Side-chain requirements for a nanobody against a HigA family antidote protein

This site on the addiction module antidote protein (HigA family, from Pseudomonadota) mixes hydrophobic helical surface with acidic side chains and exposed loop backbone. A binder has to cover the nonpolar patches while supplying hydrogen-bond partners to the polar groups that it shields from water.

Target sequence: MSGSRTTTEDDGLLDNVHPGAILREDFLIGSDVPLEEVATGAGIARERLEALLACSAPVDANTDLRLARYFGISEGFFLGLQIDFDLEEERRAHGDELARIARRAA

Starting nanobody (VHH): EVQLVESGGGLVQPGGSLRLSCAASGFYFRVYNMYWVRQAPGKGLEWVSEISRGRGTTKYPQSVRGRFTISRDNAKNTLYLQMNSLRPEDTAVYYCAKENPYDYGRPVLVDSLVRGQGTLVTVSS

Predicted complex (target, then binder):
């Protein structure tokens, strides 16, 4: 593993990025496609799609696979964004507790 | 839509250093893996550095390891490449490149990356 050092200092101070923001900003913004067409095409209930775009529901594996098929992207892309979001939420909420966990000796 | 604008290239002597910059816009910069790739005269594209989204883990091929350092400033949507101990074989057009979500989880296909116009680096006496 090369490049052993993190090189972004301010990233932890920015708002955490929910996968719904990426779906909205990078996949749907500027599109003329109605949300009903996206929901039908991806096979995702309209209410669930709206909750994802509002950043109030998580991406699960089922949703990831449907979005991947619909947008023609790799499986796991959105689920990976969810993992990053969840880990950062936990670091922000429980950082002091996590910092007290000692590394297991090899 | 997606724009990547490289700068900082130029003529430098062997052993010298240069710092390249890439201004990114039109996408949510900090959630994508970012890359530097280069193309030497008459050659194909070669991957020369990667920095991950999130924690910013970096990777390099052996040809540049220890000499090149990729970094990013997510608040300024800017990617950097610090190049030290430059050699004549580093002469190339250097491109900033954005992860293609179609390629997520696969070996990087450098030809399919979204990239800018490039900045020329010439290493010569």
């Amino acid at each position: 593993m090369s490049g052993s050092r993190t090189t972004t200092e301010d990233d932890g101070l920015l708002d955490n990025v929910h996968p719904g923001a990426i779906l909205r900003e990078d996949f749907l913004i500027g599109s003329d496609v109605p949300l009903e067409e996206v929901a039908t095409g991806a096979g995702i209930a309209r209410e669930r799609l709206e909750a994802l775009l509002a950043c109030s529901a998580p991406v699960d594996a089922n949703t990831d696979l449907r979005l991947a098929r619909y947008f023609g992207i790799s499986e796991g892309f959105f689920l990976g964004l969810q993992i990053d979001f969840d880990l950062e939420e936990e670091r922000r909420a429980h950082g002091d507790e996590l910092a007290r966990i000692a590394r297991r000796a090899a | 839509e997606v724009q990547l604008v490289e700068s900082g290239g130029g003529l430098v002597q062997p052993g010298g250093s240069l710092r390249l910059s890439c201004a990114a816009s039109g996408f949510y910069f900090r959630v994508y893996n970012m890359y530097w790739v280069r193309q030497a005269p008459g050659k194909g594209l070669e991957w020369v550095s990667e920095i991950s989204r999130g924690r910013g883990t970096t990777k390099y091929p052996q040809s540049v390891r220890g000499r090149f350092t990729i970094s990013r400033d997510n608040a300024k949507n800017t990617l950097y490449l610090q190049m030290n101990s430059l050699r004549p074989e580093d002469t190339a057009v250097y491109y900033c490149a954005k992860e293609n979500p179609y390629d997520y989880g696969r070996p990087v296909l450098v030809d399919s990356l979204v990239r800018g116009q490039g900045t020329l680096v010439t290493v010569s006496s």

All structures and outcomes are computed, with each comparison resting on a score for the modelled interface and none checked by experiment. Numbering is sequential along each chain and follows no antibody scheme. Residues belong to the binder unless labelled as the target's. Each round edits the template, meaning the best design so far, and is judged against it.

In the starting model, CDR1 lies against target V17, I22 and D26, CDR2 meets target L81 and D84, and CDR3 follows the loop around target S74.

1. R53L+T57L+Y102N. In CDR2, R53 rests on target L81 and forms a salt bridge with target D84, while T57 has no stable contact. Y102 in CDR3 covers target G72 and I73 and makes a backbone hydrogen bond to target S74. The variant is a poorer predicted binder. It cannot be placed reliably on the target, so its contacts are unknown, but removing a charge pair and an aromatic ring together is a plausible cause.

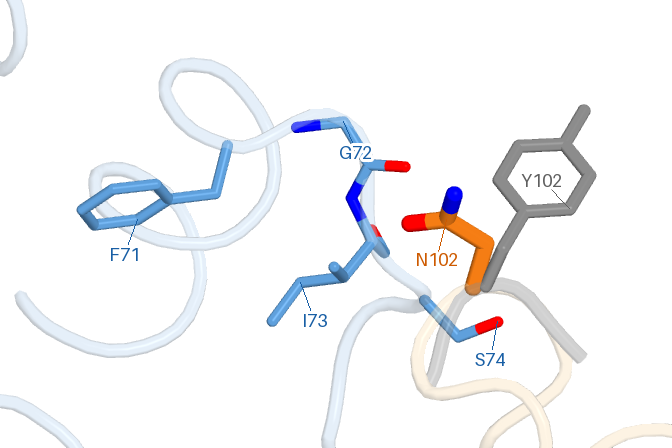
Y102N is shown beside target G72, I73 and S74, with the old side chain gray, the new one orange and target residues blue. Dashes in these pictures mark polar contacts in a single prediction; the discussion ignores those that don't recur across predictions.

2. Y28T+V31A+G54K. Y28 lies across target V17, I22 and E25, with a backbone hydrogen bond to target D26. V31 touches target V17, I22 and L81, and G54 grazes target T8 and D11. This design is superior by the score and becomes the template. T28 and A31 both stay on target I22, and T28 keeps the backbone bond while adding a side-chain hydrogen bond to target D26. K54 reaches target D84, and R55 settles against target R91. A hydroxyl and an amine suit this acidic surface, although no edit can be credited separately.

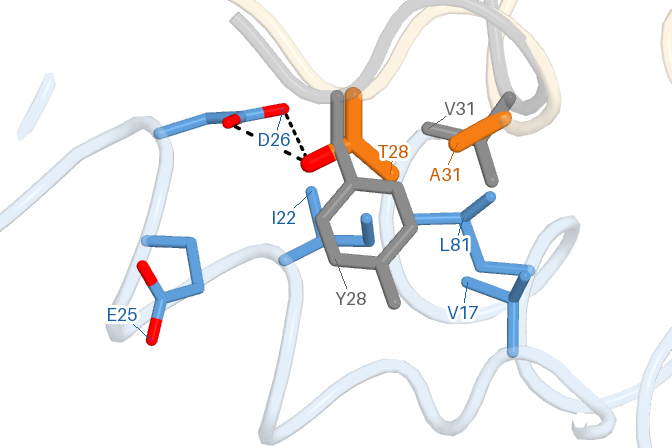
Y28T+V31A is shown with target V17, I22, E25, D26 and L81.

3. V108P+L109T+D111E. None of these CDR3 residues is in sustained contact with the target. The result is a better predicted binder, and all three edits are carried forward. The new residues also stay off the target, but Y102 gains contact with target F27, and D103 hydrogen-bonds to the backbone of target G72 and to target S74. K54 leaves target D84. The effect is probably indirect, perhaps through proline restricting the shape of the loop.

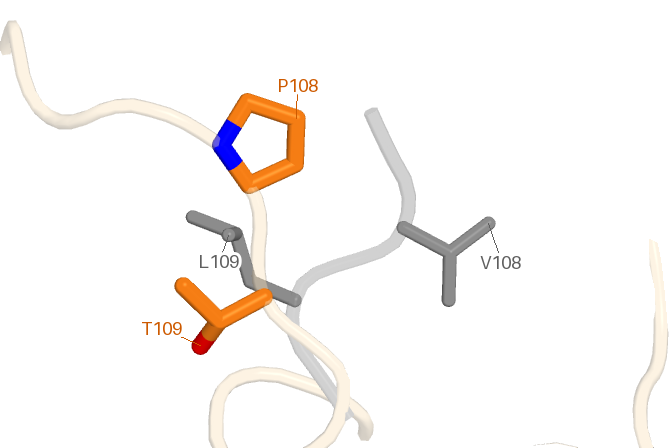
V108P+L109T is shown, with no target residue near enough to draw.

4. R30D+K54R+Y102W. R30 lies along target L14 and V17 and hydrogen-bonds to the backbone of target D15. In this template K54 bonds to target N16 and touches target E88, while Y102 sits against target F27 and I73. By the score the variant is far inferior, and no dependable binding mode emerges. Aspartate is a likely liability, since it lacks the reach and donor groups of arginine and brings negative charge toward an acidic loop.

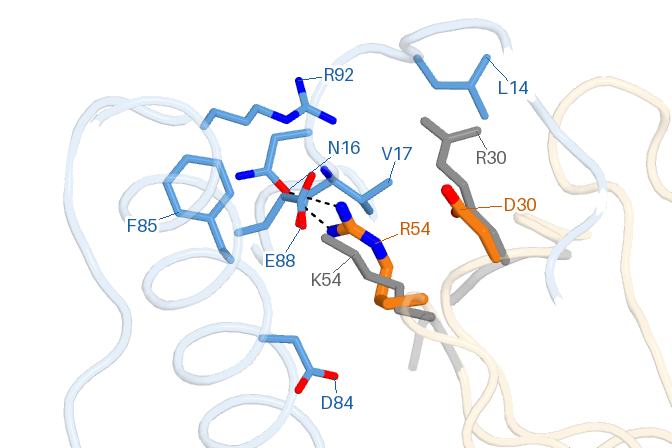
K54R+R30D is shown among target L14, N16, V17, D84 and E88.

5. F27H+R30V+R53Y. The binder's F27 only brushes target D26. R30 holds the target loop from L14 to V17, and R53 engages target L81 and D84. Predicted binding is much poorer, and the position of the nanobody is unresolved. Each arginine offers a nonpolar stem with a charged, hydrogen-bonding tip, and the loss of that combination may explain the decline.

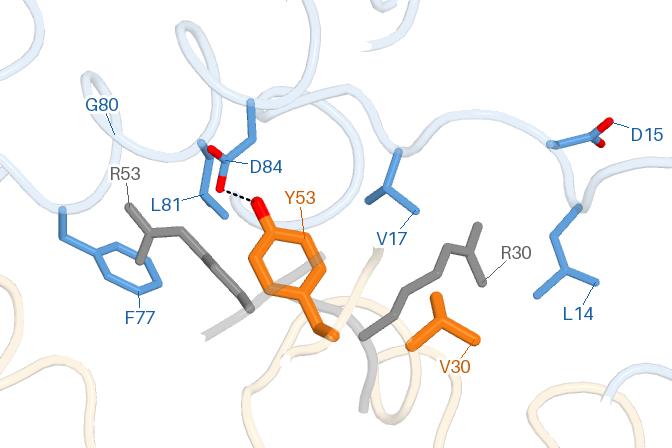
R53Y+R30V is shown with target L14, D15, V17, L81 and D84.

6. R30I+Y32H+E99Y. R30 contacts target L14, D15 and V17. Y32 hydrogen-bonds to target D26 and leans on target F77, which E99 also touches. The edited design is far inferior by the score, and the model yields no trustworthy contacts. Isoleucine cannot make a side-chain hydrogen bond, histidine may fall short of target D26, and the new tyrosine may crowd target F77.

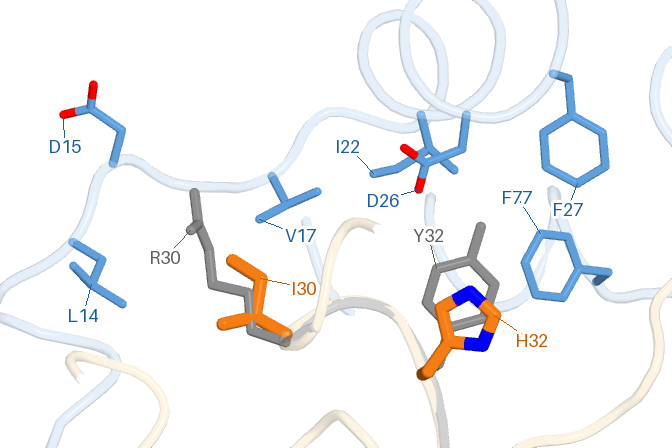
Y32H+R30I is shown near target L14, D15, V17, D26 and F77.

7. F27Y+T28D+Y102F. Binder F27 skims target D26, T28 bonds to that aspartate and touches target I22, and Y102 meets target F27 and I73. The edits give a much poorer predicted binder. Y27 remains peripheral, and D28 keeps target I22 but loses the hydrogen bonds to target D26. F102 retains only target I73, and D103 loses its bonds to target G72 and S74. Repulsion between D28 and target D26 is a likely factor, and removing the hydroxyl at 102 may also unsettle CDR3.

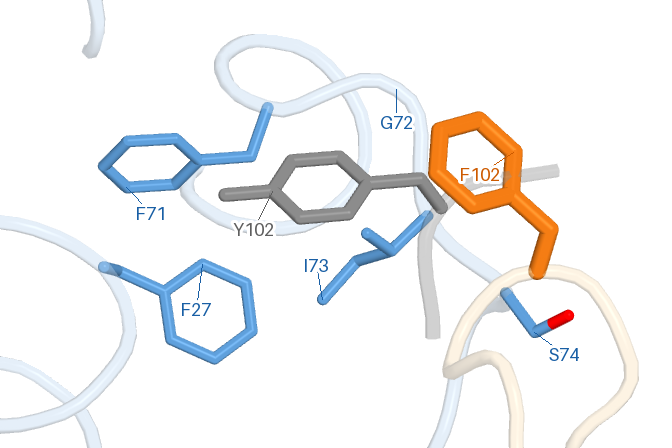
Y102F is shown against target F27, F71, G72, I73 and S74.

8. F27Y+T28R+R55S. Binder F27 lies at the edge of target D26, T28 engages target I22 and D26, and R55 rests on target R91 despite their like charges. The variant proves far inferior by the score. Y27 still makes only glancing contact, and S55 has no steady partner. R28 touches target I22 and forms a salt bridge with target E25, but it approaches target R24 and gives up the bonds to target D26. The nanobody shifts, and K54 and D103 lose their hydrogen bonds. The new salt bridge apparently cannot offset these losses.

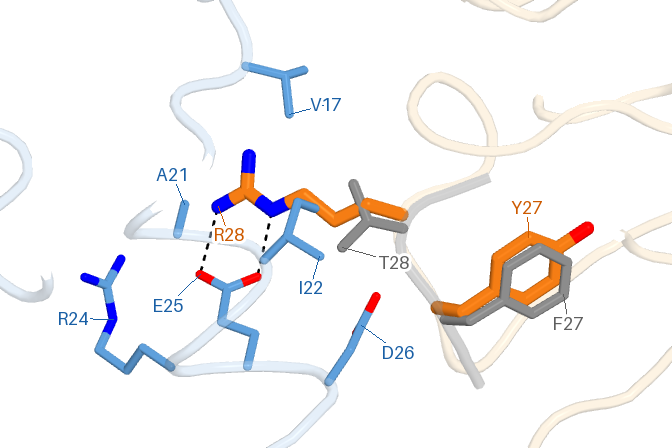
T28R+F27Y is shown beside target I22, R24, E25 and D26.

9. T28R+S52E+K54L. T28 bonds to target D26 beside target I22, S52 has no lasting contact, and K54 meets target N16 and E88. This is a much poorer predicted binder, with no reliable placement. Arginine at 28 may again disrupt the bonds to target D26, while the other edits make CDR2 more negative near an acidic helix.

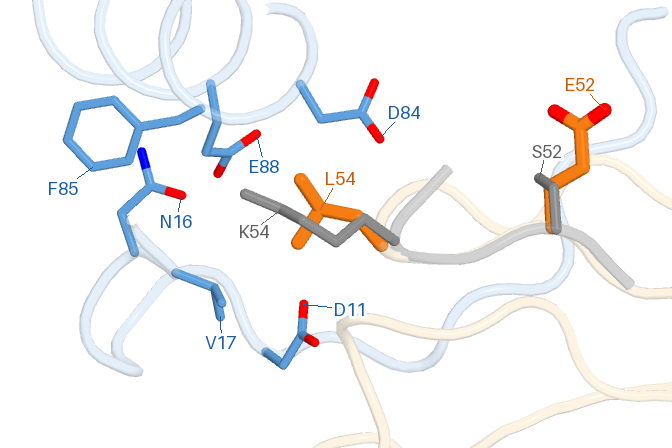
K54L+S52E is shown with target D11, N16, D84 and E88.

10. A31V+K54A+Y104E. A31 touches target I22, K54 contacts target N16 and E88, and Y104 lies on target G72 with a hydrogen bond between their backbones. The score is essentially unchanged, and the template is kept. V31 adds target V17, A54 touches target D84, and E104 only grazes target G72. Neither the lysine nor the tyrosine appears essential, although gains and losses could be cancelling.

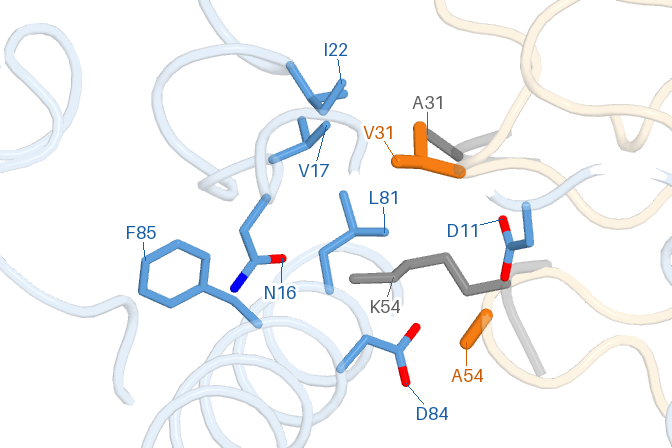
K54A+A31V is shown among target N16, V17, I22, L81 and D84.

11. F27H+T28H+A31L+P101W. Binder F27, T28 and A31 line the patch formed by target I22 and D26. P101 nestles among target F27, I73 and F77, and its backbone bonds to that of target S74. The design is far inferior by the score and cannot be positioned with confidence. Tryptophan is probably too large for the space that proline fills, though the CDR1 edits may also contribute.

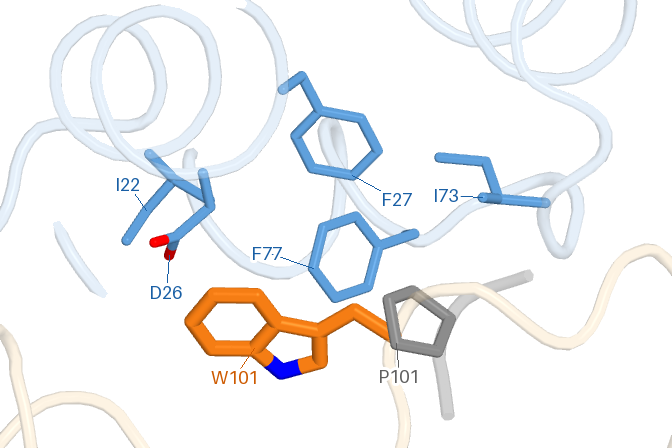
P101W is shown with target I22, D26, F27, I73 and F77.

12. R30K+A31F+D103K. R30 holds target L14, D15 and V17, A31 touches target I22, and D103 bonds to target G72 and S74. A poorer predicted binder results. K30 scarcely reaches target V17, F31 spreads over target V17, A21, I22 and E25, and K103 makes a backbone bond to target S74. The nanobody moves, gaining backbone bonds from P101 and Y102 to target S74 but separating T28, Y32 and R53 from target I22, F77 and L81, respectively. The phenyl ring may wedge its neighbours away, and positive charge alone seems not to reproduce the contacts of R30.

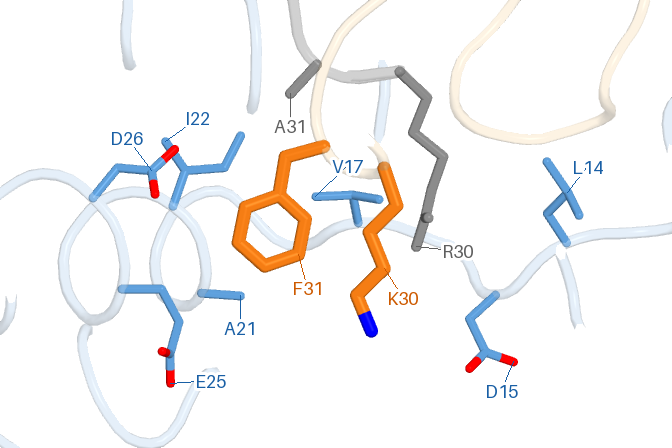
A31F+R30K is shown near target L14, D15, V17, A21, I22 and E25.

13. F29L+A31V+K54R. F29 has no persistent target contact, A31 sits on target I22, and K54 meets target N16 and E88. By the score this combination is far inferior. L29 stays off the target, V31 adds target V17, and R54 lies against target D84, while the unedited T28 loses its hold on target I22 and D26. Because A31V is tolerated in round 10, suspicion falls on K54R or on F29L, which may remove internal support for CDR1.

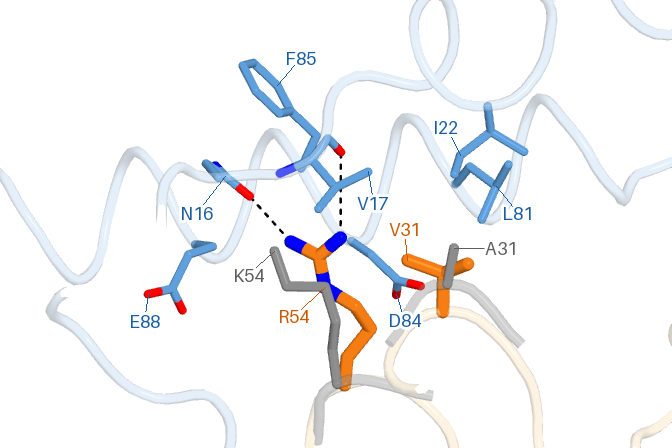
K54R+A31V is shown with target N16, V17, I22, D84 and E88.

14. N33D+T57D+Y104E+S112D. Of the old residues only Y104 has a steady partner, target G72. The variant is superior by the score and becomes the template. None of the new carboxylates makes a stable target contact. K54 regains target D84, P101 loses target I73, and D103 loses target S74. These contacts do not explain the improvement.

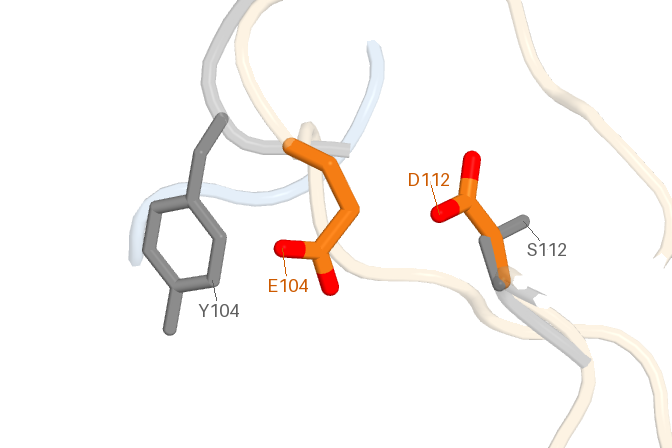
Y104E+S112D is shown, with no target residue within drawing distance.

15. T28Y+A31V+K54G+E111D. T28 bonds to target D26 and shares target I22 with A31, K54 touches target D84, and E111 has no regular partner. Restoring the starting residues gives a much poorer predicted binder. Y28 and V31 cover more surface, including target V17, but the side-chain bond to target D26 disappears. G54 merely brushes target T8 and D11, and D111 stays off the target. Broader nonpolar contact evidently does not make up for what is removed.

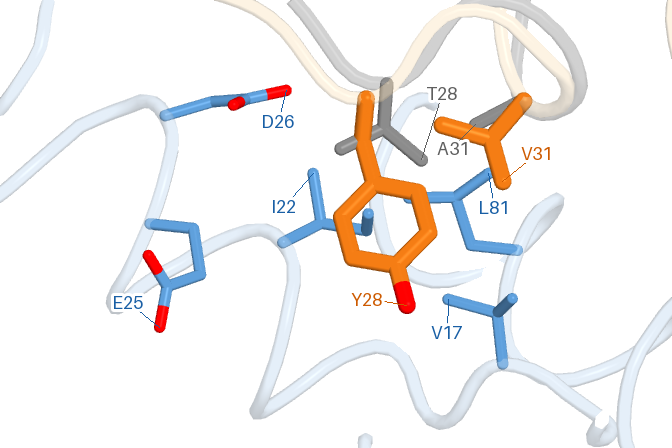
T28Y+A31V is shown against target V17, I22, E25, D26 and L81.

16. R55L+P101G+Y102I. R55 rests on target R91, P101 fits against target F27 and F77 while bonding to target S74, and Y102 covers target F27 and I73. The variant is far inferior by the score. In a shifted complex, L55 has no stable contact, G101 keeps its backbone bonds but leaves the aromatic rings, and I102 only skims target G72 to S74. Backbone bonding thus seems insufficient without the side-chain packing and rigidity of this segment.

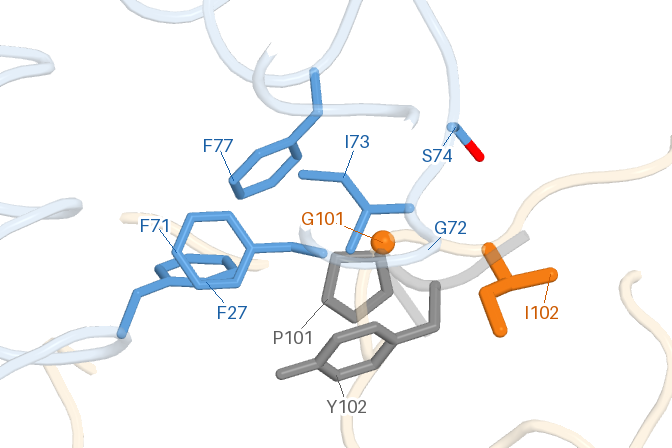
P101G+Y102I is shown with target F27, G72, I73, S74 and F77.

17. T28Y+A31V+T109S. T28 and A31 touch target I22, T28 also bonds to target D26, and T109 has no consistent contact. Predicted binding is poorer. Y28 extends over target V17, A21 and E25 but bonds to target D26 only through backbone. V31 adds target V17 and L81, and S109 remains uninvolved. R53 and R55 lose their packing against target L81 and R91, respectively. Together with rounds 2 and 15, this suggests that the smaller pair at 28 and 31 fits better.

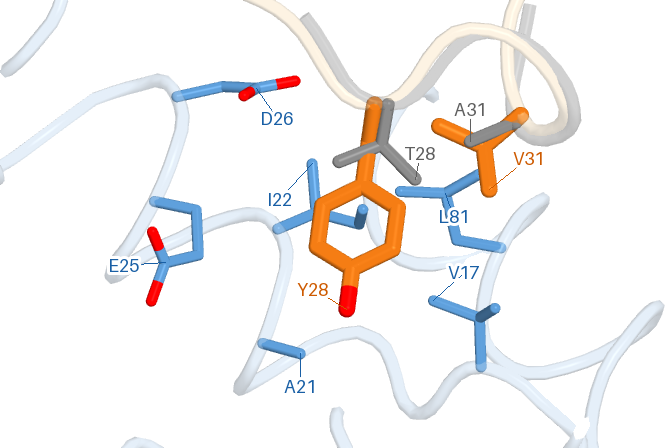
T28Y+A31V is shown beside target V17, A21, I22, E25, D26 and L81.

18. Y32N+R55D+Y102W. Y32 bonds to target D26 and touches target F77, R55 lies on target R91, and Y102 contacts target F27 and I73. The outcome is a much poorer predicted binder. N32 has no steady contact, and D55 forms no salt bridge with target R91. W102 keeps the tyrosine's partners and adds target F71. Loss of the Y32 ring and hydroxyl is the most apparent cause, although it is not tested alone.

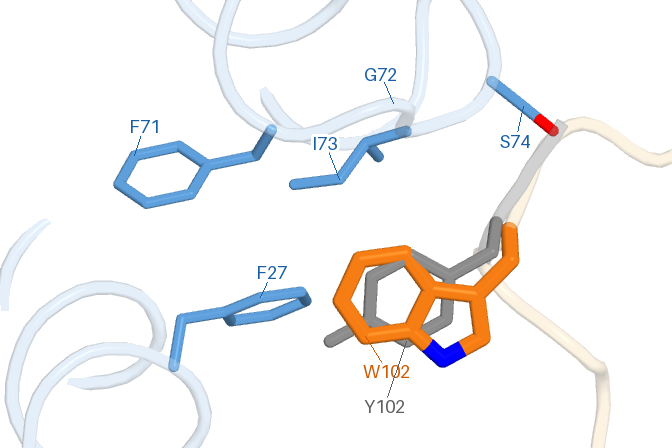
Y102W is shown with target F27, F71, G72, I73 and S74.

The best design is the template from round 14, which carries Y28T+V31A+N33D+G54K+T57D+Y104E+V108P+L109T+D111E+S112D. It is far superior to the start by the score, and its interface is predicted with moderate confidence.

Final sequence: EVQLVESGGGLVQPGGSLRLSCAASGFTFRAYDMYWVRQAPGKGLEWVSEISRKRGDTKYPQSVRGRFTISRDNAKNTLYLQMNSLRPEDTAVYYCAKENPYDEGRPPTVEDLVRGQGTLVTVSS

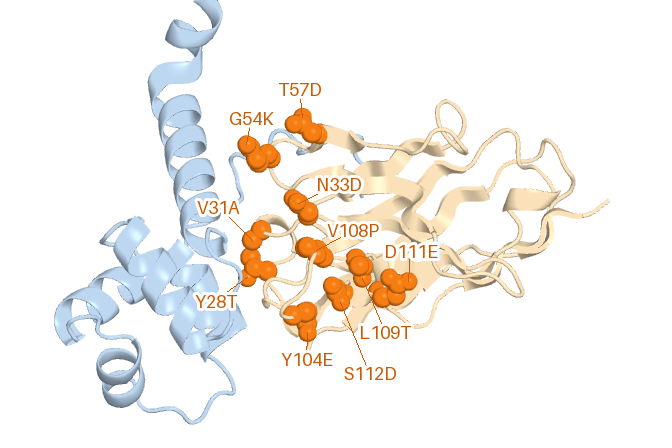
The whole final complex is shown with the target pale blue, the binder pale orange and the side chains that differ from the start as orange spheres.

Since every round combines edits, the preferences at single positions are inferences. In CDR1, the predictions favor threonine at 28 and tyrosine at 32 as hydrogen-bond partners for target D26, a small residue at 31 over target I22, and arginine at 30 along target L14 to V17. In CDR2 they favor arginine at 53, which spans target L81 and D84. Lysine suits position 54, although alanine appears tolerable. In CDR3 they favor proline at 101 against target F27 and F77 and tyrosine at 102 against target F27 and I73, with the loop backbone bonded to target G72 and S74. Positions outside the interface also merit attention, as two of the gains come from new residues with no steady target contact.

The predictions disfavor designs that put charge or bulk at 28, large side chains at 31, or glycine or tryptophan at 101, and those that replace R30, Y32, R53 or Y102. Like charges remain close in the final model, R55 to target R91 and framework D73 to target E9, yet no variant replacing R55 improves on its template. Overall, the models favor compact packing with well-placed hydrogen bonds over simply covering more of the target.